Researcher: The site on this amino acid decarboxylase, from an unclassified Bacillus, is largely helical and mixes greasy side chains with acids and bases. How can an antibody Fv cover the nonpolar parts without stranding the charges?

The target sequence: MFQAKQEGVRMIIDVREMVKRGMHPRKEIIDCIHQAVKGTIFEIHLPHPGQPLISAIEQLGLDCVINELGPDHFRLLTLKME

The starting Fv: VH: QVQLQESGPGLVAPSQSLSITCTVSGFSLSRSAINWVRQPPGKGLEWLGMIASSGRTYYNSALKSRLSISKDNSKSQVFLKMNSLHTDDTARYYCARVKEFSSDYWGQGTTLTVSS VL: DIVLTQSPASLSASVGETVTITCRASGNDGDYYAWYQQKQGKSPQLLVYYDGKLADGVPSRFSGSGSGTQYSLKINSLQPDDFGSYYCQHYYDGPQTFGGGTKLEIK

Structure prediction before any mutation:
């Protein structure tokens, strides 16, 4: 589905190409966050501001922050607190 | 121990506004989302809206023009405001903590009666 | 907006029986769901959440199952304390909704 890279406590997920091709990996990302150990930091790269994913992460009960890093490049950060 | 407690005016006249306060303890509002849900007498549950930990709000589309949800993290309080009340707004109003796409802890609810 | 059709609206059963309550969503499939129990005069209590997990303290005779737009709550070996109302909830790409409820009464 998507490629994920773990670097210590950080899990890096880049779905920019998948989303540009019309794929919607929101459920897979949410399930990955849900299954992760407490303390994992998710860094998710998106081609747009990611409002549907932000909403789903908030419904999971987590906080998140998103920043624009450049054209068609946004980074969402969330911490698995529990 | 997680607790939520609603408090409101009990009785309000039609066309006026409702304000209900949800006071929470045992968890931090700065890291948690809160749902608002109501239940008319003898009827089912109706989702009103949610306020996320960030302060972002989401509303039931049928009620959105009359609803406002806000919070004060330092007071551990969430506020529900509803304008232009009608008798159909008579219900028990609940706040509940959001976790994993569900509401895991609920307040006991507070009853609002809208009557002239 | 998504409609949740919960059935049956009411059900009579005896202690010891097994019952199943169903919930069908009008759209959006395969995401997350919950089931709540509400005893008369009390607040709702979470039974099942996420993809069918049991909430803490819920007896294993309760189980959630299903996928897509249809899912169910099964209660094996009904106990006197199980009588009350049950509500489903389903998350979509937008507002949450509740089913219309099922009242489970003692026969």
């Amino acid at each position: 589905m998507f490629q994920a890279k773990q670097e210590g406590v950080r899990m890096i997920i880049d779905v920019r190409e998948m989303v540009k091709r019309g794929m919607h990996p929101r459920k897979e990302i949410i399930d990955c966050i849900h299954q992760a150990v407490k303390g994992t930091i998710f860094e998710i790269h998106l081609p747009h501001p990611g409002q549907p994913l932000i909403s789903a992460i908030e419904q999971l009960g987590l906080d998140c922050v998103i920043n624009e890093l450049g054209p068609d490049h946004f980074r969402l950060l969330t911490l698995k607190m529990e | 121990q997680v607790q939520l407690q609603e408090s409101g005016p009990g009785l309000v006249a039609p066309s006026q506004s409702l304000s209900i306060t949800c006071t929470v303890s045992g968890f931090s509002l700065s890291r948690s989302a809160i749902n608002w849900v109501r239940q008319p007498p003898g009827k089912g549950l109706e989702w009103l809206g949610m306020i996320a930990s960030s302060g972002r709000t989401y509303y039931n589309s049928a009620l959105k023009s009359r609803l406002s949800i806000s919070k004060d993290n330092s007071k551990s309080q969430v506020f529900l405001k509803m304008n232009s009340l009608h008798t159909d707004d008579t219900a028990r109003y609940y706040c509940a903590r959001v976790k994993e796409f569900s509401s895991d802890y609920w307040g006991q609810g507070t009853t609002l009666t809208v009557s002239s | 907006d998504i409609v949740l059709t919960q059935s049956p609206a009411s059900l009579s059963a005896s202690v010891g029986e097994t019952v199943t309550i169903t919930c069908r969503a009008s759209g959006n499939d395969g995401d997350y769901y919950a089931w709540y129990q509400q005893k008369q005069g009390k607040s709702p209590q979470l039974l099942v959440y996420y993809d069918g997990k049991l909430a803490d303290g819920v007896p294993s005779r309760f189980s959630g199952s299903g996928s897509g737009t249809q899912y169910s709550l099964k209660i094996n070996s009904l106990q006197p304390d199980d009588f009350g109302s049950y509500y489903c909830q389903h998350y979509y790409d937008g507002p949450q909704t509740f089913g219309g409820g099922t009242k489970l009464e003692i026969k």

Modeller: All structures and binding changes here are computed, and none is confirmed by measurement. Numbering is sequential along each chain. HC and LC mark the antibody's heavy and light chains, and unprefixed residues are the target's. Each round mutates the reference, the best design so far.

Researcher: What does LC Tyr50Lys do?

Modeller: Predicted affinity falls sharply. The tyrosine hydrogen-bonds to Asp31 and rests against His34 and Leu60, and a flexible cation probably cannot fill both roles. The mutant has no reliable pose to examine.

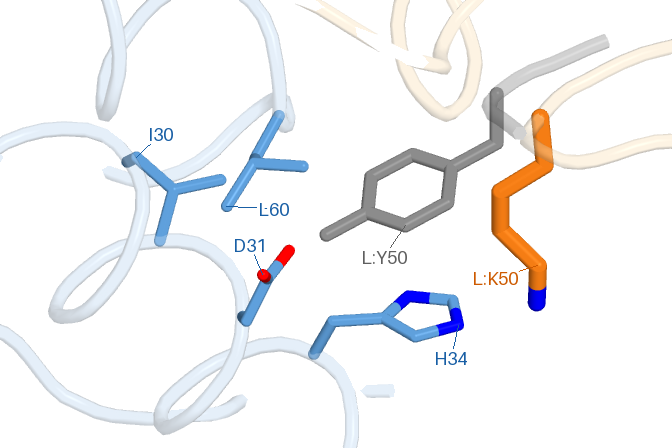
LC Tyr50Lys near Ile30, Asp31, His34 and Leu60, with the old side chain gray, the new one orange and target residues blue. Throughout, dashed lines are the polar contacts of just the one model drawn; the description keeps to bonds found in a majority of the models.

Researcher: And HC Phe101His?

Modeller: It is expected to reduce affinity. Phenylalanine lies against Ile30, Ala56, Gln59 and Leu60, while histidine keeps only Gln59 and Leu60. A smaller, polar ring seems a poor match for this mostly nonpolar patch.

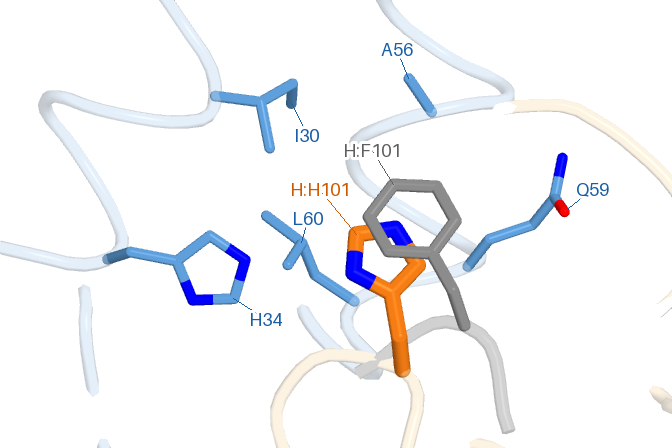
HC Phe101His with Ile30, His34, Ala56, Gln59 and Leu60.

Researcher: What about LC Asp31Glu/Gln96Ser?

Modeller: Predicted affinity holds steady. The longer glutamate settles against Lys27, while serine gives up glutamine's hydrogen bond to Gln59. The effects may cancel, or both may be small.

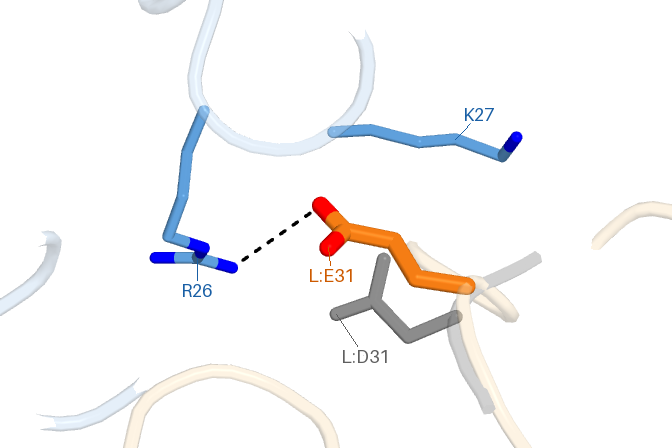
LC Asp31Glu beside Arg26 and Lys27.

Researcher: LC Pro95Gln?

Modeller: Predicted affinity rises, and this becomes the reference. Neither residue touches the target steadily. HC Arg56 and HC Tyr58 now pack against Glu58, while HC Met50 leaves Gln59 and LC Asp93 loses its salt bridge to Arg26. Removing proline may relax the loop, but the contacts give no clear explanation.

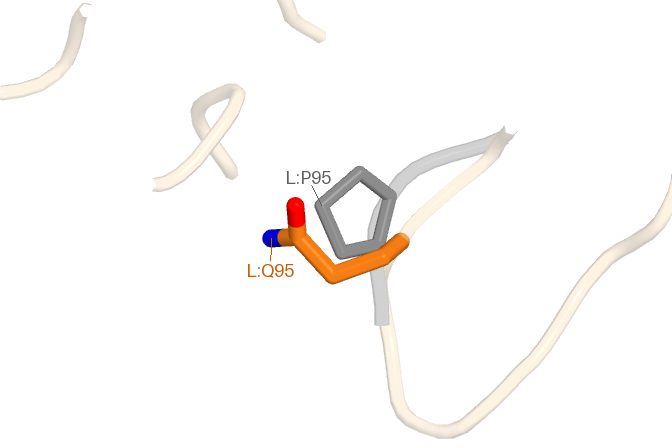
LC Pro95Gln, with no target residue near enough to draw.

Researcher: How does HC Arg31Asn/Glu100Asp fare?

Modeller: Predicted affinity is essentially unchanged. HC position 31 only grazes Gly61 and Met81 either way, and the shorter acid at HC 100 still hydrogen-bonds to His34.

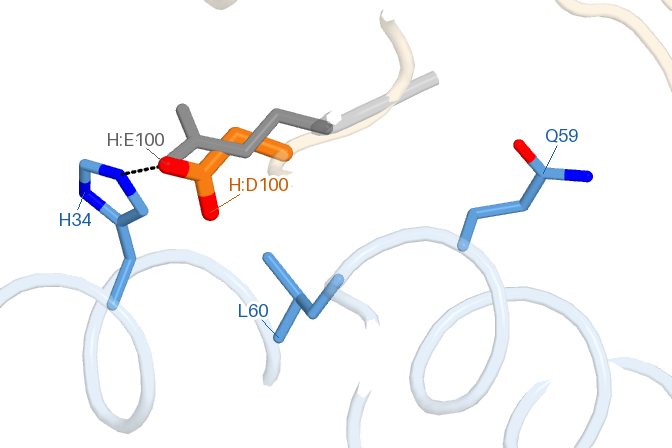
HC Glu100Asp with His34, Gln59 and Leu60.

Researcher: HC Arg56Pro/LC Tyr32Asp?

Modeller: Predicted affinity decreases steeply, and no dependable pose emerges. Arginine's salt bridge to Glu58 and tyrosine's packing on Ile30 are both removed. Proline may also distort its loop, and the new acid could repel Asp31. Either mutation could be responsible.

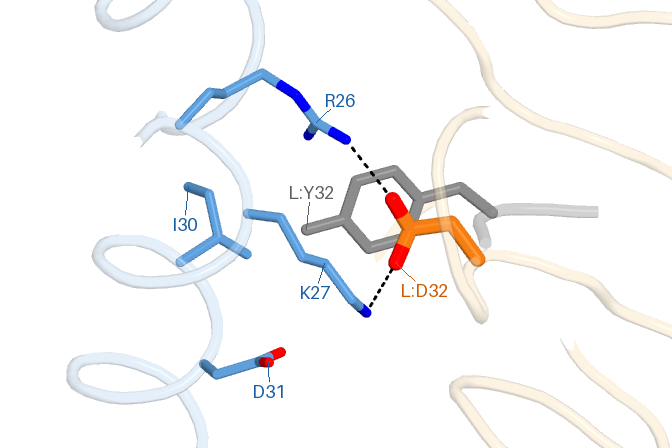
LC Tyr32Asp near Arg26, Lys27, Ile30 and Asp31.

Researcher: What happens with LC Tyr32His/Gly94Leu?

Modeller: Predicted affinity falls. Histidine hydrogen-bonds to Asp31 but abandons Ile30, and leucine reaches Gln51 where glycine only brushed Ser55. Lost ring packing or lost backbone freedom might outweigh the new contacts.

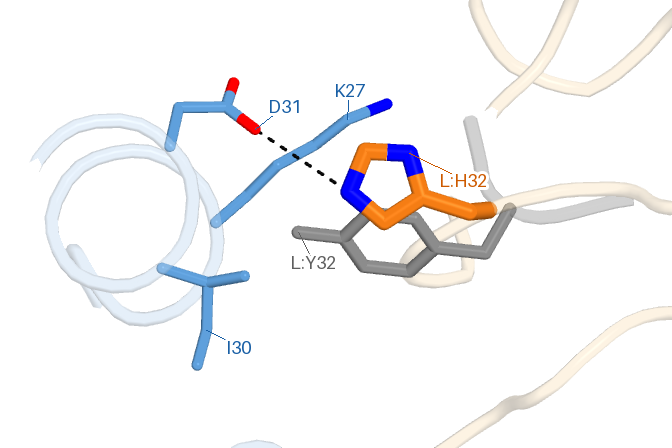
LC Tyr32His with Lys27, Ile30 and Asp31.

Researcher: And HC Ser53Ile?

Modeller: This is expected to enhance affinity, so it joins the reference. Serine's hydrogen bond to Asp63 gives way to packing against Leu62 and Asp63, and HC Met50 now meets Glu58 and Gln59. Covering this target loop may be worth more than a hydrogen bond that water can also supply.

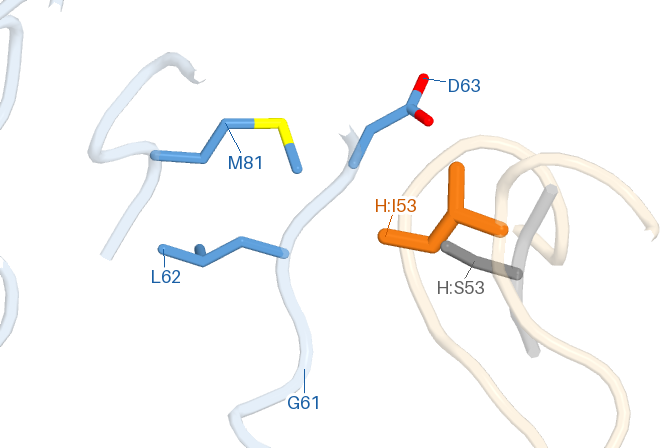
HC Ser53Ile with Gly61, Leu62, Asp63 and Met81.

Researcher: HC Ile53Val/Phe101Lys?

Modeller: There is a large fall in predicted affinity. Valine no longer reaches Leu62. Lysine hydrogen-bonds to the Ala56 backbone but loses the ring's packing on Ile30 and Ala56. A charge in that greasy patch is the likelier cause, though the pair cannot be separated.

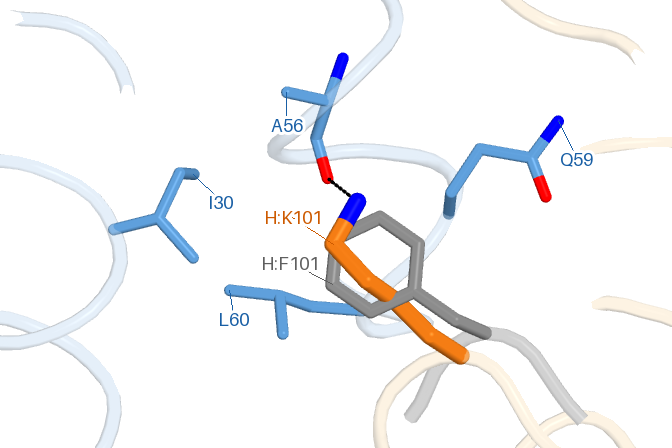
HC Phe101Lys with Ile30, Ala56, Gln59 and Leu60.

Researcher: What about HC Tyr58Phe/LC Tyr91Asp?

Modeller: Predicted affinity falls a long way. Without the hydroxyl, HC 58 keeps Ser55 but loses both hydrogen bond and packing with Glu58. Aspartate replaces ring packing on Gln59 with a hydrogen bond and adds a salt bridge to Arg26. Those bonds may not repay the losses and the cost of stripping water from an acid.

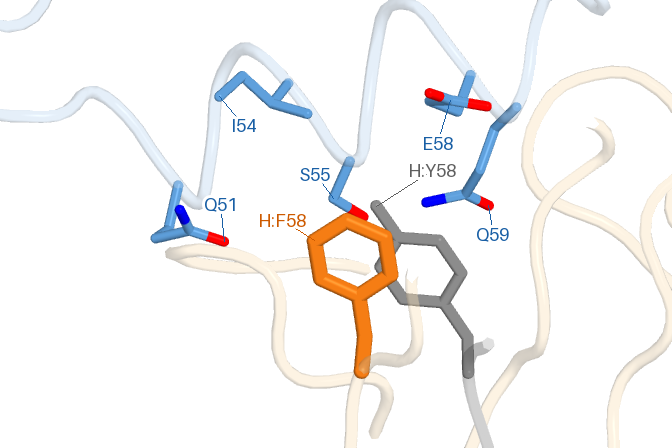
HC Tyr58Phe with Gln51, Ile54, Ser55, Glu58 and Gln59.

Researcher: HC Glu100Asn/LC Tyr32Lys?

Modeller: Predicted affinity barely moves. Asparagine preserves the hydrogen bond to His34, so a charge seems unnecessary there. Lysine trades tyrosine's Ile30 packing and Asp31 hydrogen bond for a salt bridge to Asp31, while LC Tyr50 takes up contact with Ile30.

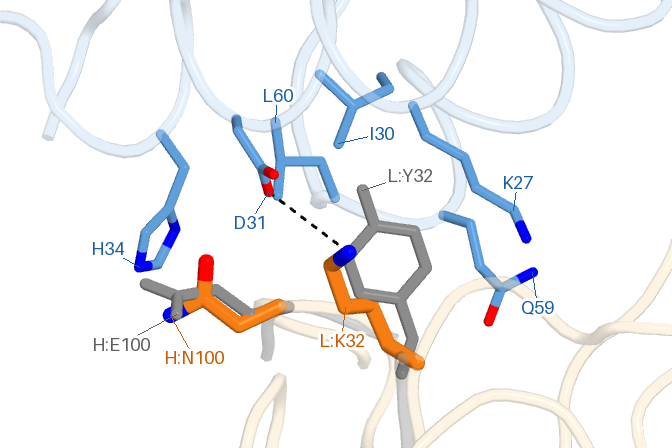
HC Glu100Asn/LC Tyr32Lys with Lys27, Ile30, Asp31, His34, Gln59 and Leu60.

Researcher: And HC Glu100Val/LC Tyr32Lys?

Modeller: These are expected to reduce affinity greatly. Valine touches His34 and Leu60 but cannot hydrogen-bond to the histidine, and the lysine now forms no salt bridge. Only HC 100 differs from the previous round, which suggests that it needs a polar side chain, at least alongside this lysine.

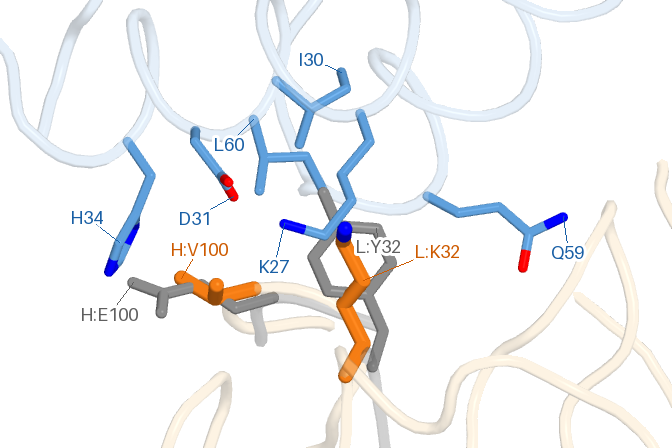
HC Glu100Val/LC Tyr32Lys with Lys27, Ile30, Asp31, His34, Gln59 and Leu60.

Researcher: What does LC Gly30Asp/Tyr91Met do?

Modeller: Predicted affinity increases, and both mutations enter the reference. Glycine hardly met Lys27, whereas aspartate packs against it, makes a backbone hydrogen bond with it and forms a salt bridge with Arg26. Methionine maintains the packing on Gln59. LC Tyr92 gains a hydrogen bond to Arg26, and one to Gln59 passes from LC Gln96 to LC Gln95. An acid plausibly suits this basic patch, but neither mutation can be credited alone.

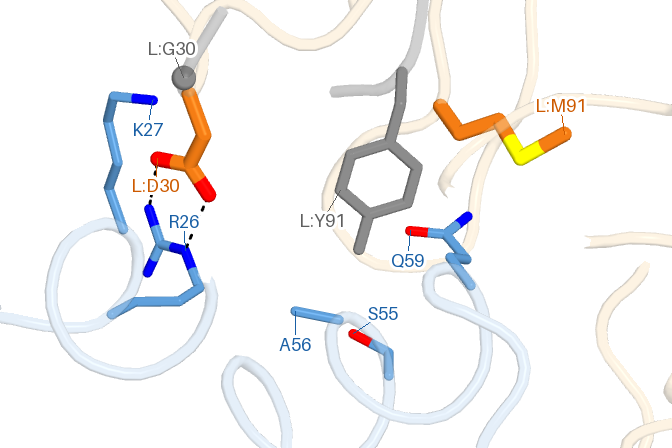
LC Gly30Asp/Tyr91Met with Arg26, Lys27, Ser55, Ala56 and Gln59.

Researcher: HC Arg31Ser/Ile53Ala?

Modeller: Predicted affinity stays about level, so the reference stands. Serine loosens arginine's contact with Met81, and alanine keeps Asp63 but not Leu62. Reaching Leu62 therefore seems dispensable here, and the earlier gain may owe more to nonpolar character than to size.

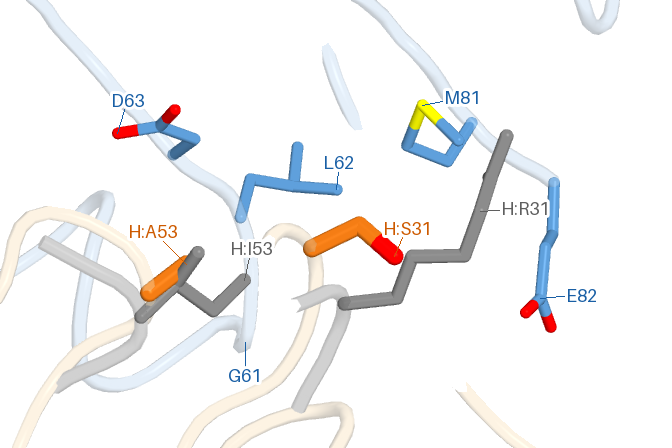
HC Arg31Ser/Ile53Ala with Gly61, Leu62, Asp63, Met81 and Glu82.

Researcher: How about LC Tyr32Ile?

Modeller: Predicted affinity decreases. Tyrosine packs on Ile30 and hydrogen-bonds to Asp31 and the Lys27 backbone, while isoleucine merely leans on Lys27. It probably lacks both the reach and the polar tip to replace those contacts.

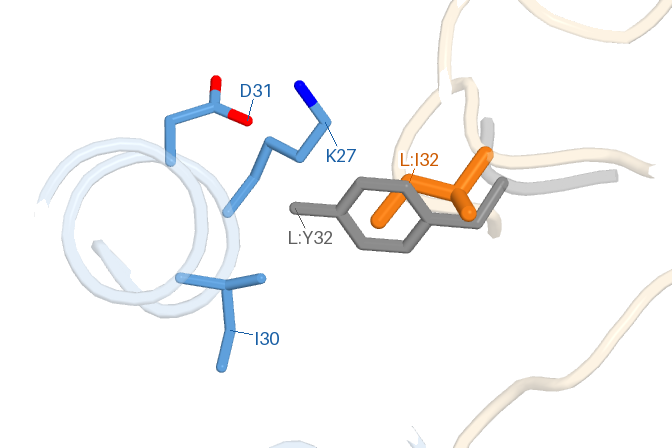
LC Tyr32Ile with Lys27, Ile30 and Asp31.

Researcher: HC Ile53Asn/Ser54Arg?

Modeller: The pair is expected to reduce affinity. Asparagine leaves Leu62 and hydrogen-bonds to the Gly61 backbone. Arginine gains Val65 and a salt bridge to Asp63 but forfeits serine's hydrogen bond to Glu58. That loss, or renewed polarity at HC 53, could be the cost.

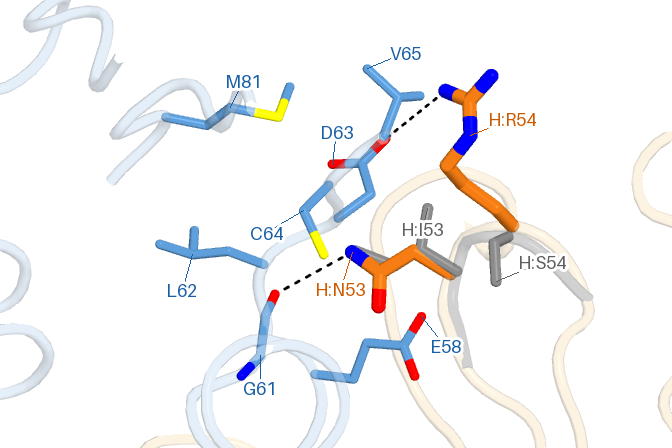
HC Ile53Asn/Ser54Arg with Glu58, Gly61, Leu62, Asp63, Val65 and Met81.

Researcher: And HC Phe101Leu?

Modeller: Predicted affinity falls. Leucine holds Gln59 and Leu60 but misses Ile30 and Ala56, as histidine did, and LC Asp30 slips off Lys27. Being nonpolar is apparently insufficient without the breadth of the phenyl ring.

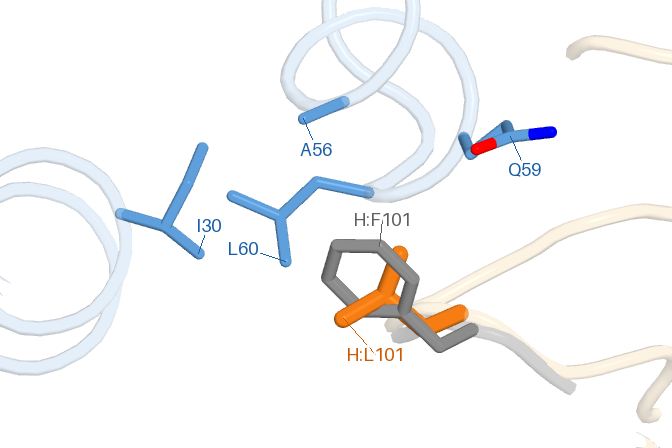
HC Phe101Leu with Ile30, Ala56, Gln59 and Leu60.

Researcher: Which design comes out best overall?

Modeller: The one carrying HC Ser53Ile and LC Gly30Asp/Tyr91Met/Pro95Gln. Its predicted affinity is far above that of the start, and its interface is modelled with confidence.

Its sequences: VH: QVQLQESGPGLVAPSQSLSITCTVSGFSLSRSAINWVRQPPGKGLEWLGMIAISGRTYYNSALKSRLSISKDNSKSQVFLKMNSLHTDDTARYYCARVKEFSSDYWGQGTTLTVSS VL: DIVLTQSPASLSASVGETVTITCRASGNDDDYYAWYQQKQGKSPQLLVYYDGKLADGVPSRFSGSGSGTQYSLKINSLQPDDFGSYYCQHMYDGQQTFGGGTKLEIK

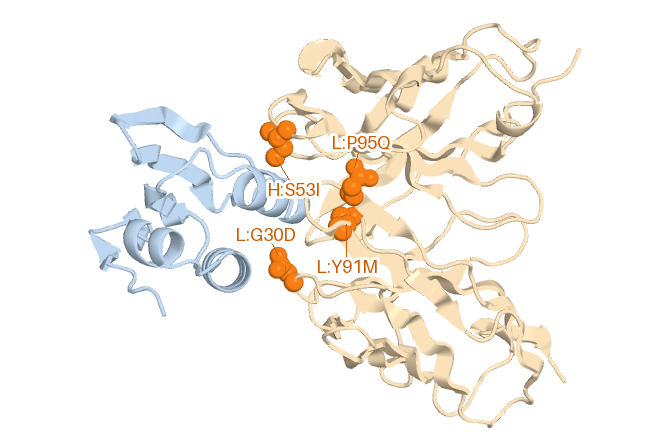
The whole final complex, with the target pale blue, the binder pale orange and side chains that differ from the start as orange spheres.

Researcher: So what does this target want from a binder?

Modeller: The predictions favor phenylalanine at HC 101, spanning Ile30, Ala56, Gln59 and Leu60, and tyrosine at LC 50, linking Asp31 and His34. LC 32 suits tyrosine, although lysine can be tolerated when it pairs with Asp31. HC 100 favors a polar partner for His34, charged or not, and HC 53 a nonpolar side chain against the loop around Asp63.

Evidence from paired mutations supports keeping HC Ser54, HC Arg56 and HC Tyr58 around Glu58, and placing an acid at LC 30 by Arg26 together with methionine at LC 91 against Gln59. Glutamine is preferred to proline at LC 95, while HC 31 appears permissive.

The predictions argue against smaller or charged side chains at HC 101, lysine at LC 50, purely aliphatic residues at LC 32 or HC 100, and giving up established packing or hydrogen bonds just to add a salt bridge.